Target, a DUF2294 family protein from Thermoleophilia: MQGADVPLEGPDLTEAISAAMIALYARVYDHDRTSAITYINEDVVVCILKDILTSEETRLVAEGLHGAVIDKRVAFQTETEDEFTAAIERLTQRRVVAFMSANQTSPGIASELFFLEPRDPAEPAVSALVDV

Starting binder, a nanobody numbered sequentially along its chain: QVQLVESGGGLAKPGGSLRLSCVATGTIIAILVMGWYRQAPGKDRELVAEITSSGSTKYADSVKGRFTISRDDAKNAVYLQMSDLKSEDTAVYYCNIVGITVSGSSFQSFKYWGQGTRVTVSS

Structure prediction before any mutation:
């Protein structure tokens, strides 16, 4: 087996997912301070993104226009759902069956929650190419 | 380091066809989104087509039904099949690739543009 297609696992997988989410956020927002951390527990992937607001959005929140900022973020996440879920499926090599987003403006935090198709109990936890 | 090499541009007659190719090389963990943009003289760069790693596509209204985007993940390549070309399609076409690389032991996002390939449609 040679190849660049070795599945990621453990910390490598969660770090790759965090990098992917940051990359997809940066497609739309000109804001380079967003950070991400990813947790995986069995069939659930949670990516928490911090420092998500642009300077304009921060100003709107300060003016009391939190609802407009949240509406805009929800629209972004809706329009980007295919990109998010495709990235997760590529990196985990598992199918995404549900996707949820939540946004907070004070502080500027988002969560991207992915539910994966449950594994067959007899199947290895990761399709690891470590050893066969 | 990731580099993009575009090819396939050139001169075409109205109604003709061209196929653009863009191949990414370097240390690539995954490519998340691949796309084609174009810029005509005096105009802003605009999206032409994009494709996700699941194969989901998006097209500009002006090219729907005439252009087809596809990707080959084994080659880290994206293609744009252009059919029924019109003079309005004359532009420099740029590929854009968004993905993940590794540097040392850290995973990092990347977003790279190609150098552009010219497409000219004239009679």
């Amino acid at each position: 087996m040679q190849g660049a297609d070795v599945p990621l696992e453990g910390p490598d997988l969660t770090e790759a997912i965090s990098a992917a989410m940051i990359a997809l956020y940066a497609r739309v927002y000109d804001h380079d301070r967003t950070s991400a951390i990813t947790y995986i527990n069995e069939d659930v992937v949670v990516c928490i993104l911090k420092d998500i607001l642009t300077s304009e959005e921060t100003r709107l929140v300060a003016e009391g226009l939190h609802g407009a900022v949240i509406d805009k973020r929800v629209a972004f996440q809706t329009e980007t759902e295919d990109e998010f879920t495709a990235a997760i499926e590529r990196l985990t090599q598992r199918r995404v069956v549900a996707f949820m987003s939540a946004n907070q403006t004070s502080p500027g935090i988002a969560s991207e929650l992915f539910f994966l198709e449950p594994r067959d109990p007899a199947e290895p936890a990761v399709s690891a190419l470590v050893d066969v | 380091q990731v580099q993009l090499v575009e090819s396939g541009g050139g001169l075409a007659k109205p109604g003709g066809s061209l196929r653009l190719s863009c191949v990414a090389t370097g240390t690539i963990i995954a490519i998340l989104v691949m796309g084609w943009y174009r810029q005509a003289p005096g105009k802003d760069r605009e999206l032409v087509a994009e494709i996700t790693s699941s194969g989901s596509t998006k097209y500009a209204d002006s090219v729907k039904g005439r252009f087809t985007i596809s990707r080959d993940d084994a080659k880290n390549a994206v293609y744009l099949q252009m059919s029924d070309l019109k003079s309005e399609d004359t532009a420099v076409y740029y590929c854009n690739i968004v993905g993940i690389t590794v540097s040392g032991s850290s995973f990092q996002s990347f977003k790279y543009w190609g150098q552009g390939t010219r497409v000219t449609v004239s009679s």

The target's site is mostly helical. One stretch runs from D12 to R27, another from D82 to L91, and both mix alanines and leucines with charged residues. Loop residues M1, Q2, G3 and L8 complete it. All structures and binding effects here are computed estimates, not measurements.

Each step edits the parent sequence, the best binder so far. Edited residues belong to the binder, and the partners they touch belong to the target.

## Step 1

Problem: A30 (CDR1) grazes target R90 and L91, S53 (CDR2) hydrogen-bonds to A86's backbone, and F107 (CDR3) covers L8, D12, E15 and A16. Does the A30E, S53W, F107N variant lose predicted affinity?

Solution: Yes, predicted affinity is lost, and no reliable placement emerges. Giving up a hydroxyl and a broad aromatic contact may both hurt.

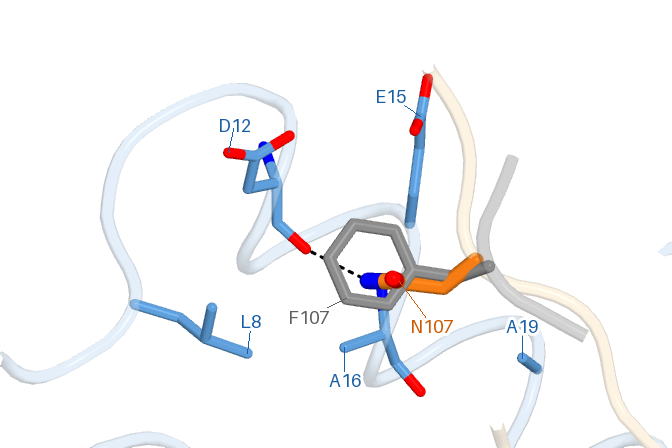
F107N near target L8, D12, E15 and A16, with the old side chain gray, the new orange and target residues blue. These views use one predicted model apiece and draw its polar contacts as dashes; the discussion ignores those that don't recur across predictions.

## Step 2

Problem: A30 skims target R90 and L91, while in CDR3 N96 brushes R27 and S105 brushes E15. Does modelled binding get worse or better with A30S, N96K and S105N?

Solution: Much worse, most likely, with no dependable complex. The new lysine might repel target R27, but it is not tested alone.

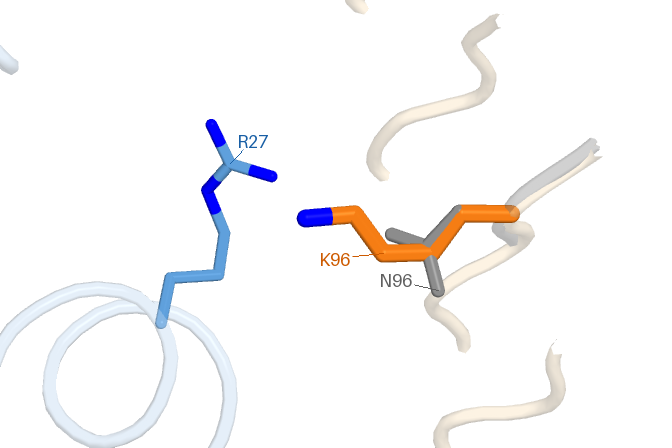
N96K beside target R27, overlaid on the parent's pose.

## Step 3

Problem: L32 (CDR1) rests on target A20, L24 and A87, S54 (CDR2) on A86, and I100 (CDR3) on A16, A19, A20 and L91. How do L32F, S54H and I100L affect recognition?

Solution: Predicted recognition suffers badly, and the binder's position becomes uncertain. Three contacts change shape together, obscuring the cause.

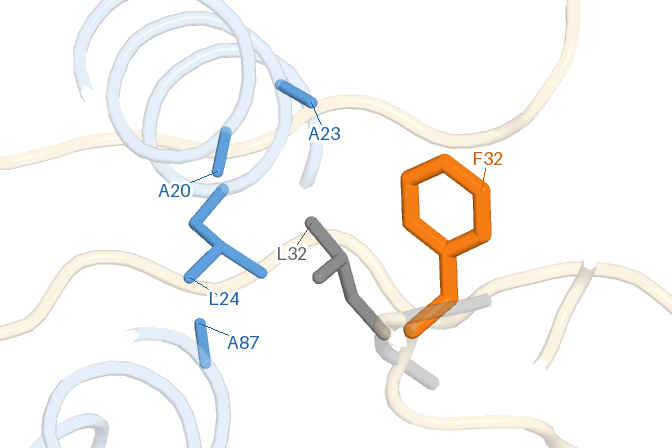
L32F among target A20, L24 and A87, overlaid on the parent's pose.

## Step 4

Problem: In CDR3, S105 and Q108 only graze target E15 and A19, respectively. Would the S105T, Q108R variant bind better or worse than the parent sequence?

Solution: Far worse in the prediction, with no settled arrangement. Such faint contacts do not explain the loss.

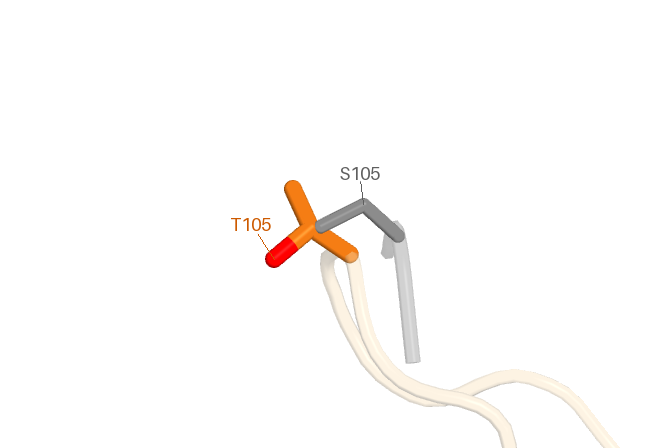
S105T, with no target residue close enough to draw.

## Step 5

Problem: L32 lies against target A20, L24 and A87. Is L32F alone better, worse or the same for binding?

Solution: Far worse, as modelled, with no trustworthy placement. In this parent sequence, the rigid ring may not fit where leucine does. This edit could by itself account for step 3.

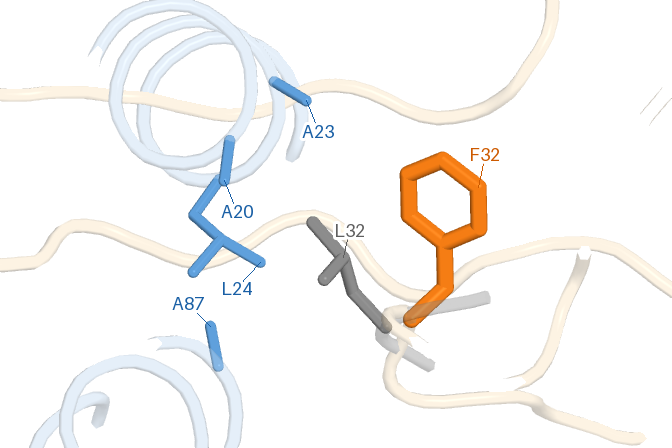
L32F facing target A20, A23, L24 and A87, overlaid on the parent's pose.

## Step 6

Problem: N96 and S105 lightly touch target R27 and E15, while F107 spans L8, D12, E15 and A16. Do N96Q, S105Y and F107V tighten or loosen the modelled complex?

Solution: They loosen it greatly, leaving its geometry unresolved. As in step 1, losing the F107 ring is a plausible but unisolated cause.

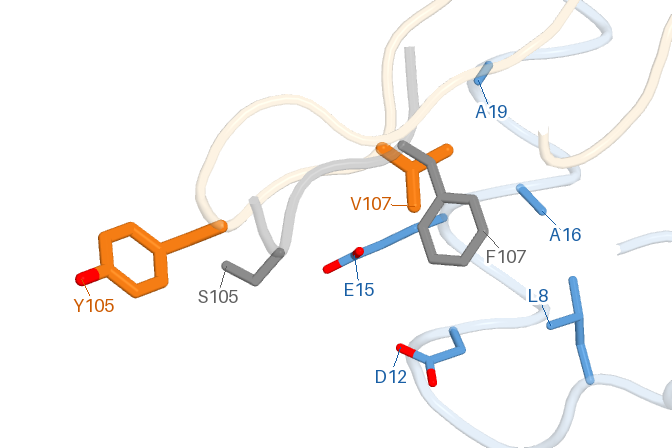
F107V and S105Y near target L8, D12, E15 and A16.

## Step 7

Problem: I29 (CDR1) brushes target L8, E50 (CDR2) forms a salt bridge with R27 near the like-charged E83, and V98 (CDR3) contacts A23 and R27. Does the I29F, E50T, V98L variant lose affinity?

Solution: Yes, predicted affinity drops sharply, and no reliable complex forms. Threonine cannot keep the salt bridge, which may outweigh any relief from repulsion.

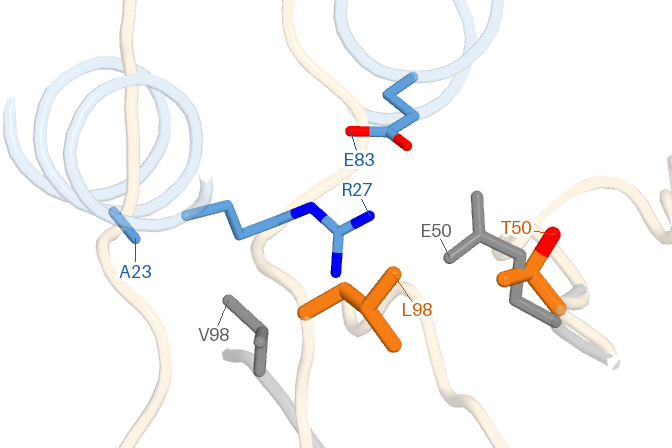
V98L and E50T near target A23, R27 and E83, overlaid on the parent's pose.

## Step 8

Problem: L32 meets target A20, L24 and A87, and S53 hydrogen-bonds to A86's backbone. Does binding get worse or better with L32I and S53W?

Solution: Much worse, the prediction suggests, with the docking left uncertain. Tryptophan may crowd the helix, here and in step 1, although isoleucine's different branching could also matter.

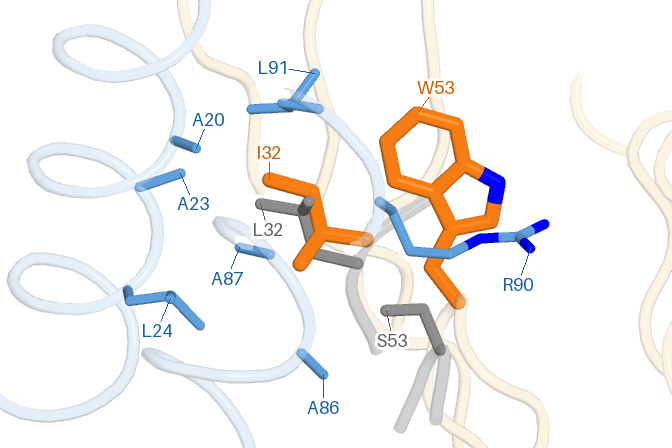
S53W and L32I near target A20, L24, A86 and A87.

## Step 9

Problem: I29 skims target L8, and T52 (CDR2) leans on E83. What do I29L and T52K do to recognition?

Solution: Predicted recognition suffers severely, with no dependable placement. Lysine would seem to suit this acidic patch, so charge does not explain the result.

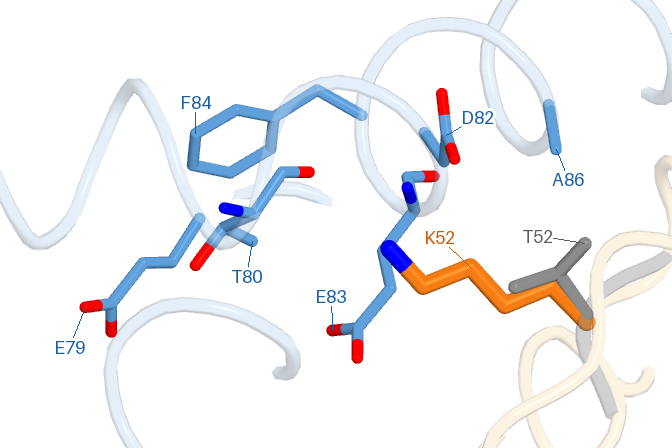
T52K near target D82, E83 and A86, overlaid on the parent's pose.

## Step 10

Problem: I100 nestles against target A16, A19, A20 and L91. Would I100A bind better or worse than the parent sequence?

Solution: Far worse in the model, which cannot place the binder reliably. The target's alanines form a shallow hydrophobic surface, and another alanine is probably too short to cover it.

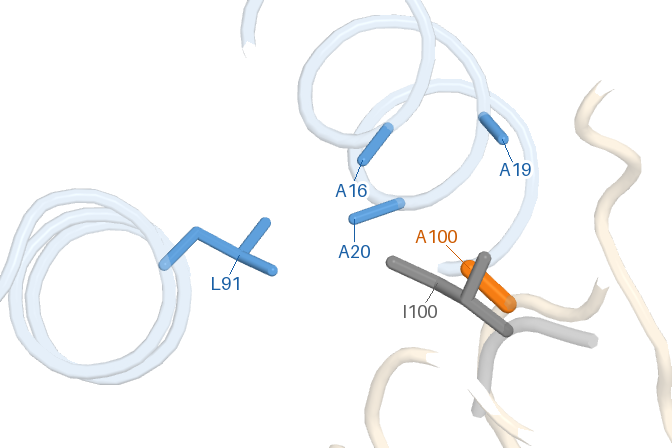
I100A facing target A16, A19, A20 and L91.

## Step 11

Problem: V98 sits against target A23 and R27. Is V98L alone better, worse or the same for binding?

Solution: Better, as predicted, and it carries forward. L98 touches only R27. Binder I100 loses target L91, and target R90 loses both its salt bridge with framework D73 and its unfavorable proximity to framework R71. These contacts do not clearly explain the gain, though the binder may shift slightly. V98L alone evidently does not account for step 7.

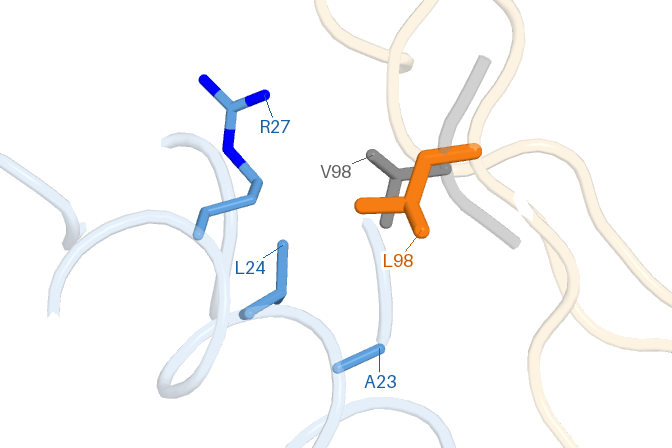
V98L beside target A23, L24 and R27.

## Step 12

Problem: T52 touches target E83, L98 touches R27, and V102 (CDR3) has no steady partner. Do T52L, V102R and the reversal L98V tighten or loosen the modelled complex?

Solution: They tighten it, and all three enter the parent sequence. L52 spreads over target D82, E83 and A86, V98 regains A23, and R102 forms a salt bridge with D12. Binder S53 gains a hydrogen bond to A86's backbone and contact with R90, while binder I100 gains A16. Broader packing and the new charge pair probably help, but their shares are unknown.

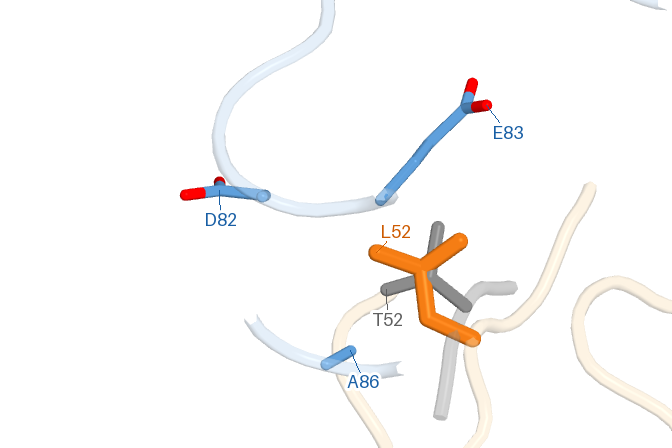
T52L against target D82, E83 and A86.

## Step 13

Problem: L32 contacts target A20, L24 and A87, I100 covers A16, A19, A20 and L91, and Q108 grazes A19. Does the L32P, I100W, Q108L variant lose affinity?

Solution: Yes, the predicted loss is large, and no clear binding mode remains. Proline may distort CDR1, and tryptophan may be too bulky for the alanine surface.

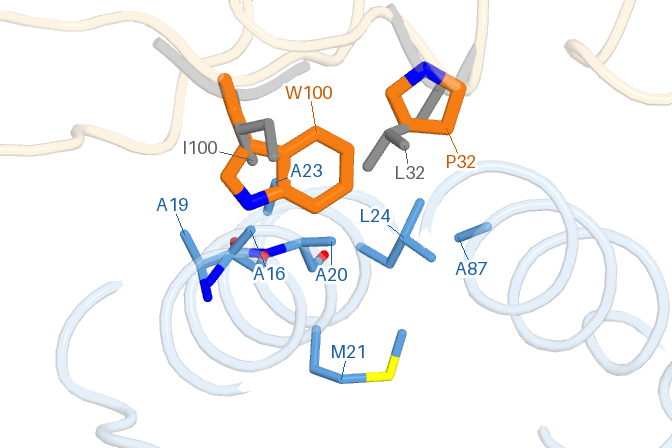
I100W and L32P near target A16, A20, L24 and A87, overlaid on the parent's pose.

## Step 14

Problem: I28 (CDR1) has no lasting target contact. Does binding get worse or better with I28R?

Solution: Much worse, by prediction, with no trustworthy arrangement. Contacts offer no explanation; perhaps isoleucine supports the loop's own shape.

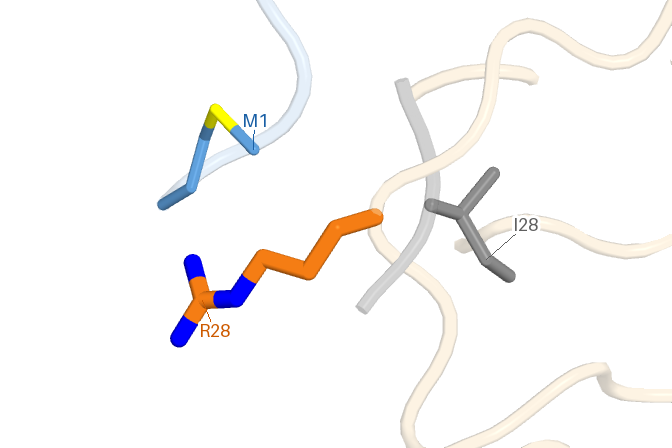
I28R near target M1, overlaid on the parent's pose.

## Step 15

Problem: I29 brushes target L8 and R90, and S109 (CDR3) rests on A23. How do I29F and S109P affect recognition?

Solution: Predicted recognition improves, and both are kept. F29 lies against target G3, A4 and L8, and P109 against A19, I22 and A23. Binder K111 gains a hydrogen bond to A26's backbone, while binder S53 loses its bond to A86. Both rings plausibly add nonpolar contact. I29F also appears in step 7, so its companions or background seem to matter.

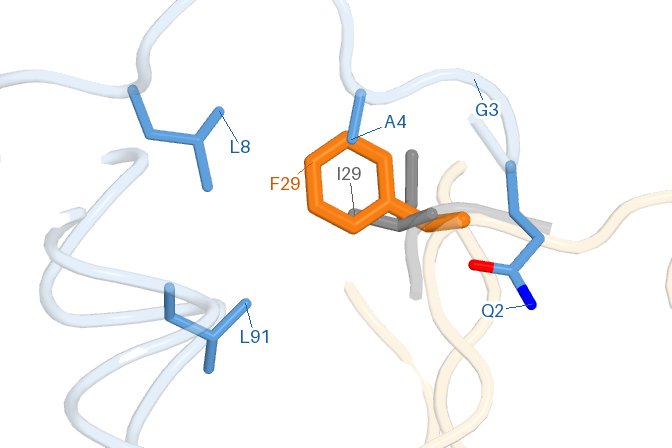
I29F against target G3, A4 and L8.

## Step 16

Problem: A30 skims target R90, L32 contacts A20, L24 and A87, and K111 (CDR3) hydrogen-bonds to A26's backbone. Would A30E, L32F and K111G together bind better or worse than the parent sequence?

Solution: Better in the prediction, and all three are kept. E30 lies along target R90 and forms a salt bridge with it. F32 keeps A20 and A87 but trades L24 for L91. G111 has no steady partner, and binder F29 loses A4. The charge pair may help, and the altered surroundings may now accommodate the ring that is so costly in step 5. No single edit can take the credit.

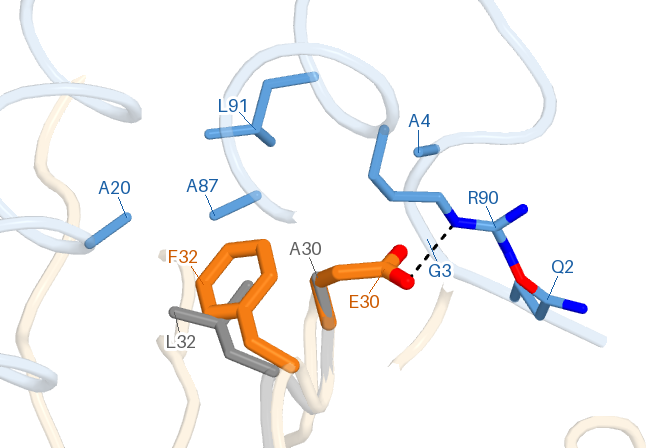
L32F and A30E near target A20, A87, R90 and L91.

## What the target wants

The best design overall comes from step 16, with a confidently modelled interface and far better predicted binding than the start: QVQLVESGGGLAKPGGSLRLSCVATGTIFEIFVMGWYRQAPGKDRELVAEILSSGSTKYADSVKGRFTISRDDAKNAVYLQMSDLKSEDTAVYYCNIVGITRSGSSFQPFGYWGQGTRVTVSS

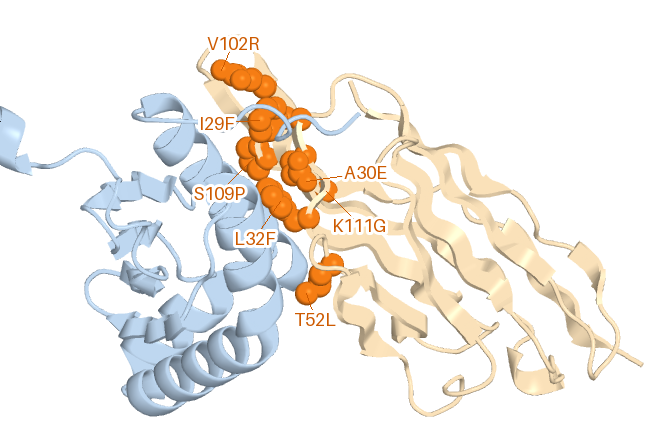
The whole final complex, target pale blue and binder pale orange, with side chains that differ from the start as orange spheres.

The predictions favor hydrophobic coverage of the target's alanine-rich helices. Binder I100 has the most direct support, covering A16, A19 and A20. Around it, binder V98 and P109 meet A23, F32 spans A20, A87 and L91, and L52 and V33 lie against E83. Binder aromatics F29 and F107 both reach target L8, and F29 adds a backbone hydrogen bond with G3.

The favored design also complements the target's charges. Binder E50 pairs with R27, E30 with R90, and R102 with D12, while binder Y37 and S105 hydrogen-bond to R27 and D12, respectively.

The predictions argue against alanine at binder position 100 and arginine at 28. More tentatively, since these changes come only in groups, they discourage removing F107 or E50 and placing tryptophan at 53 or 100. They favor phenylalanine at 32 only alongside other changes, so an edit is best judged in the sequence that will carry it.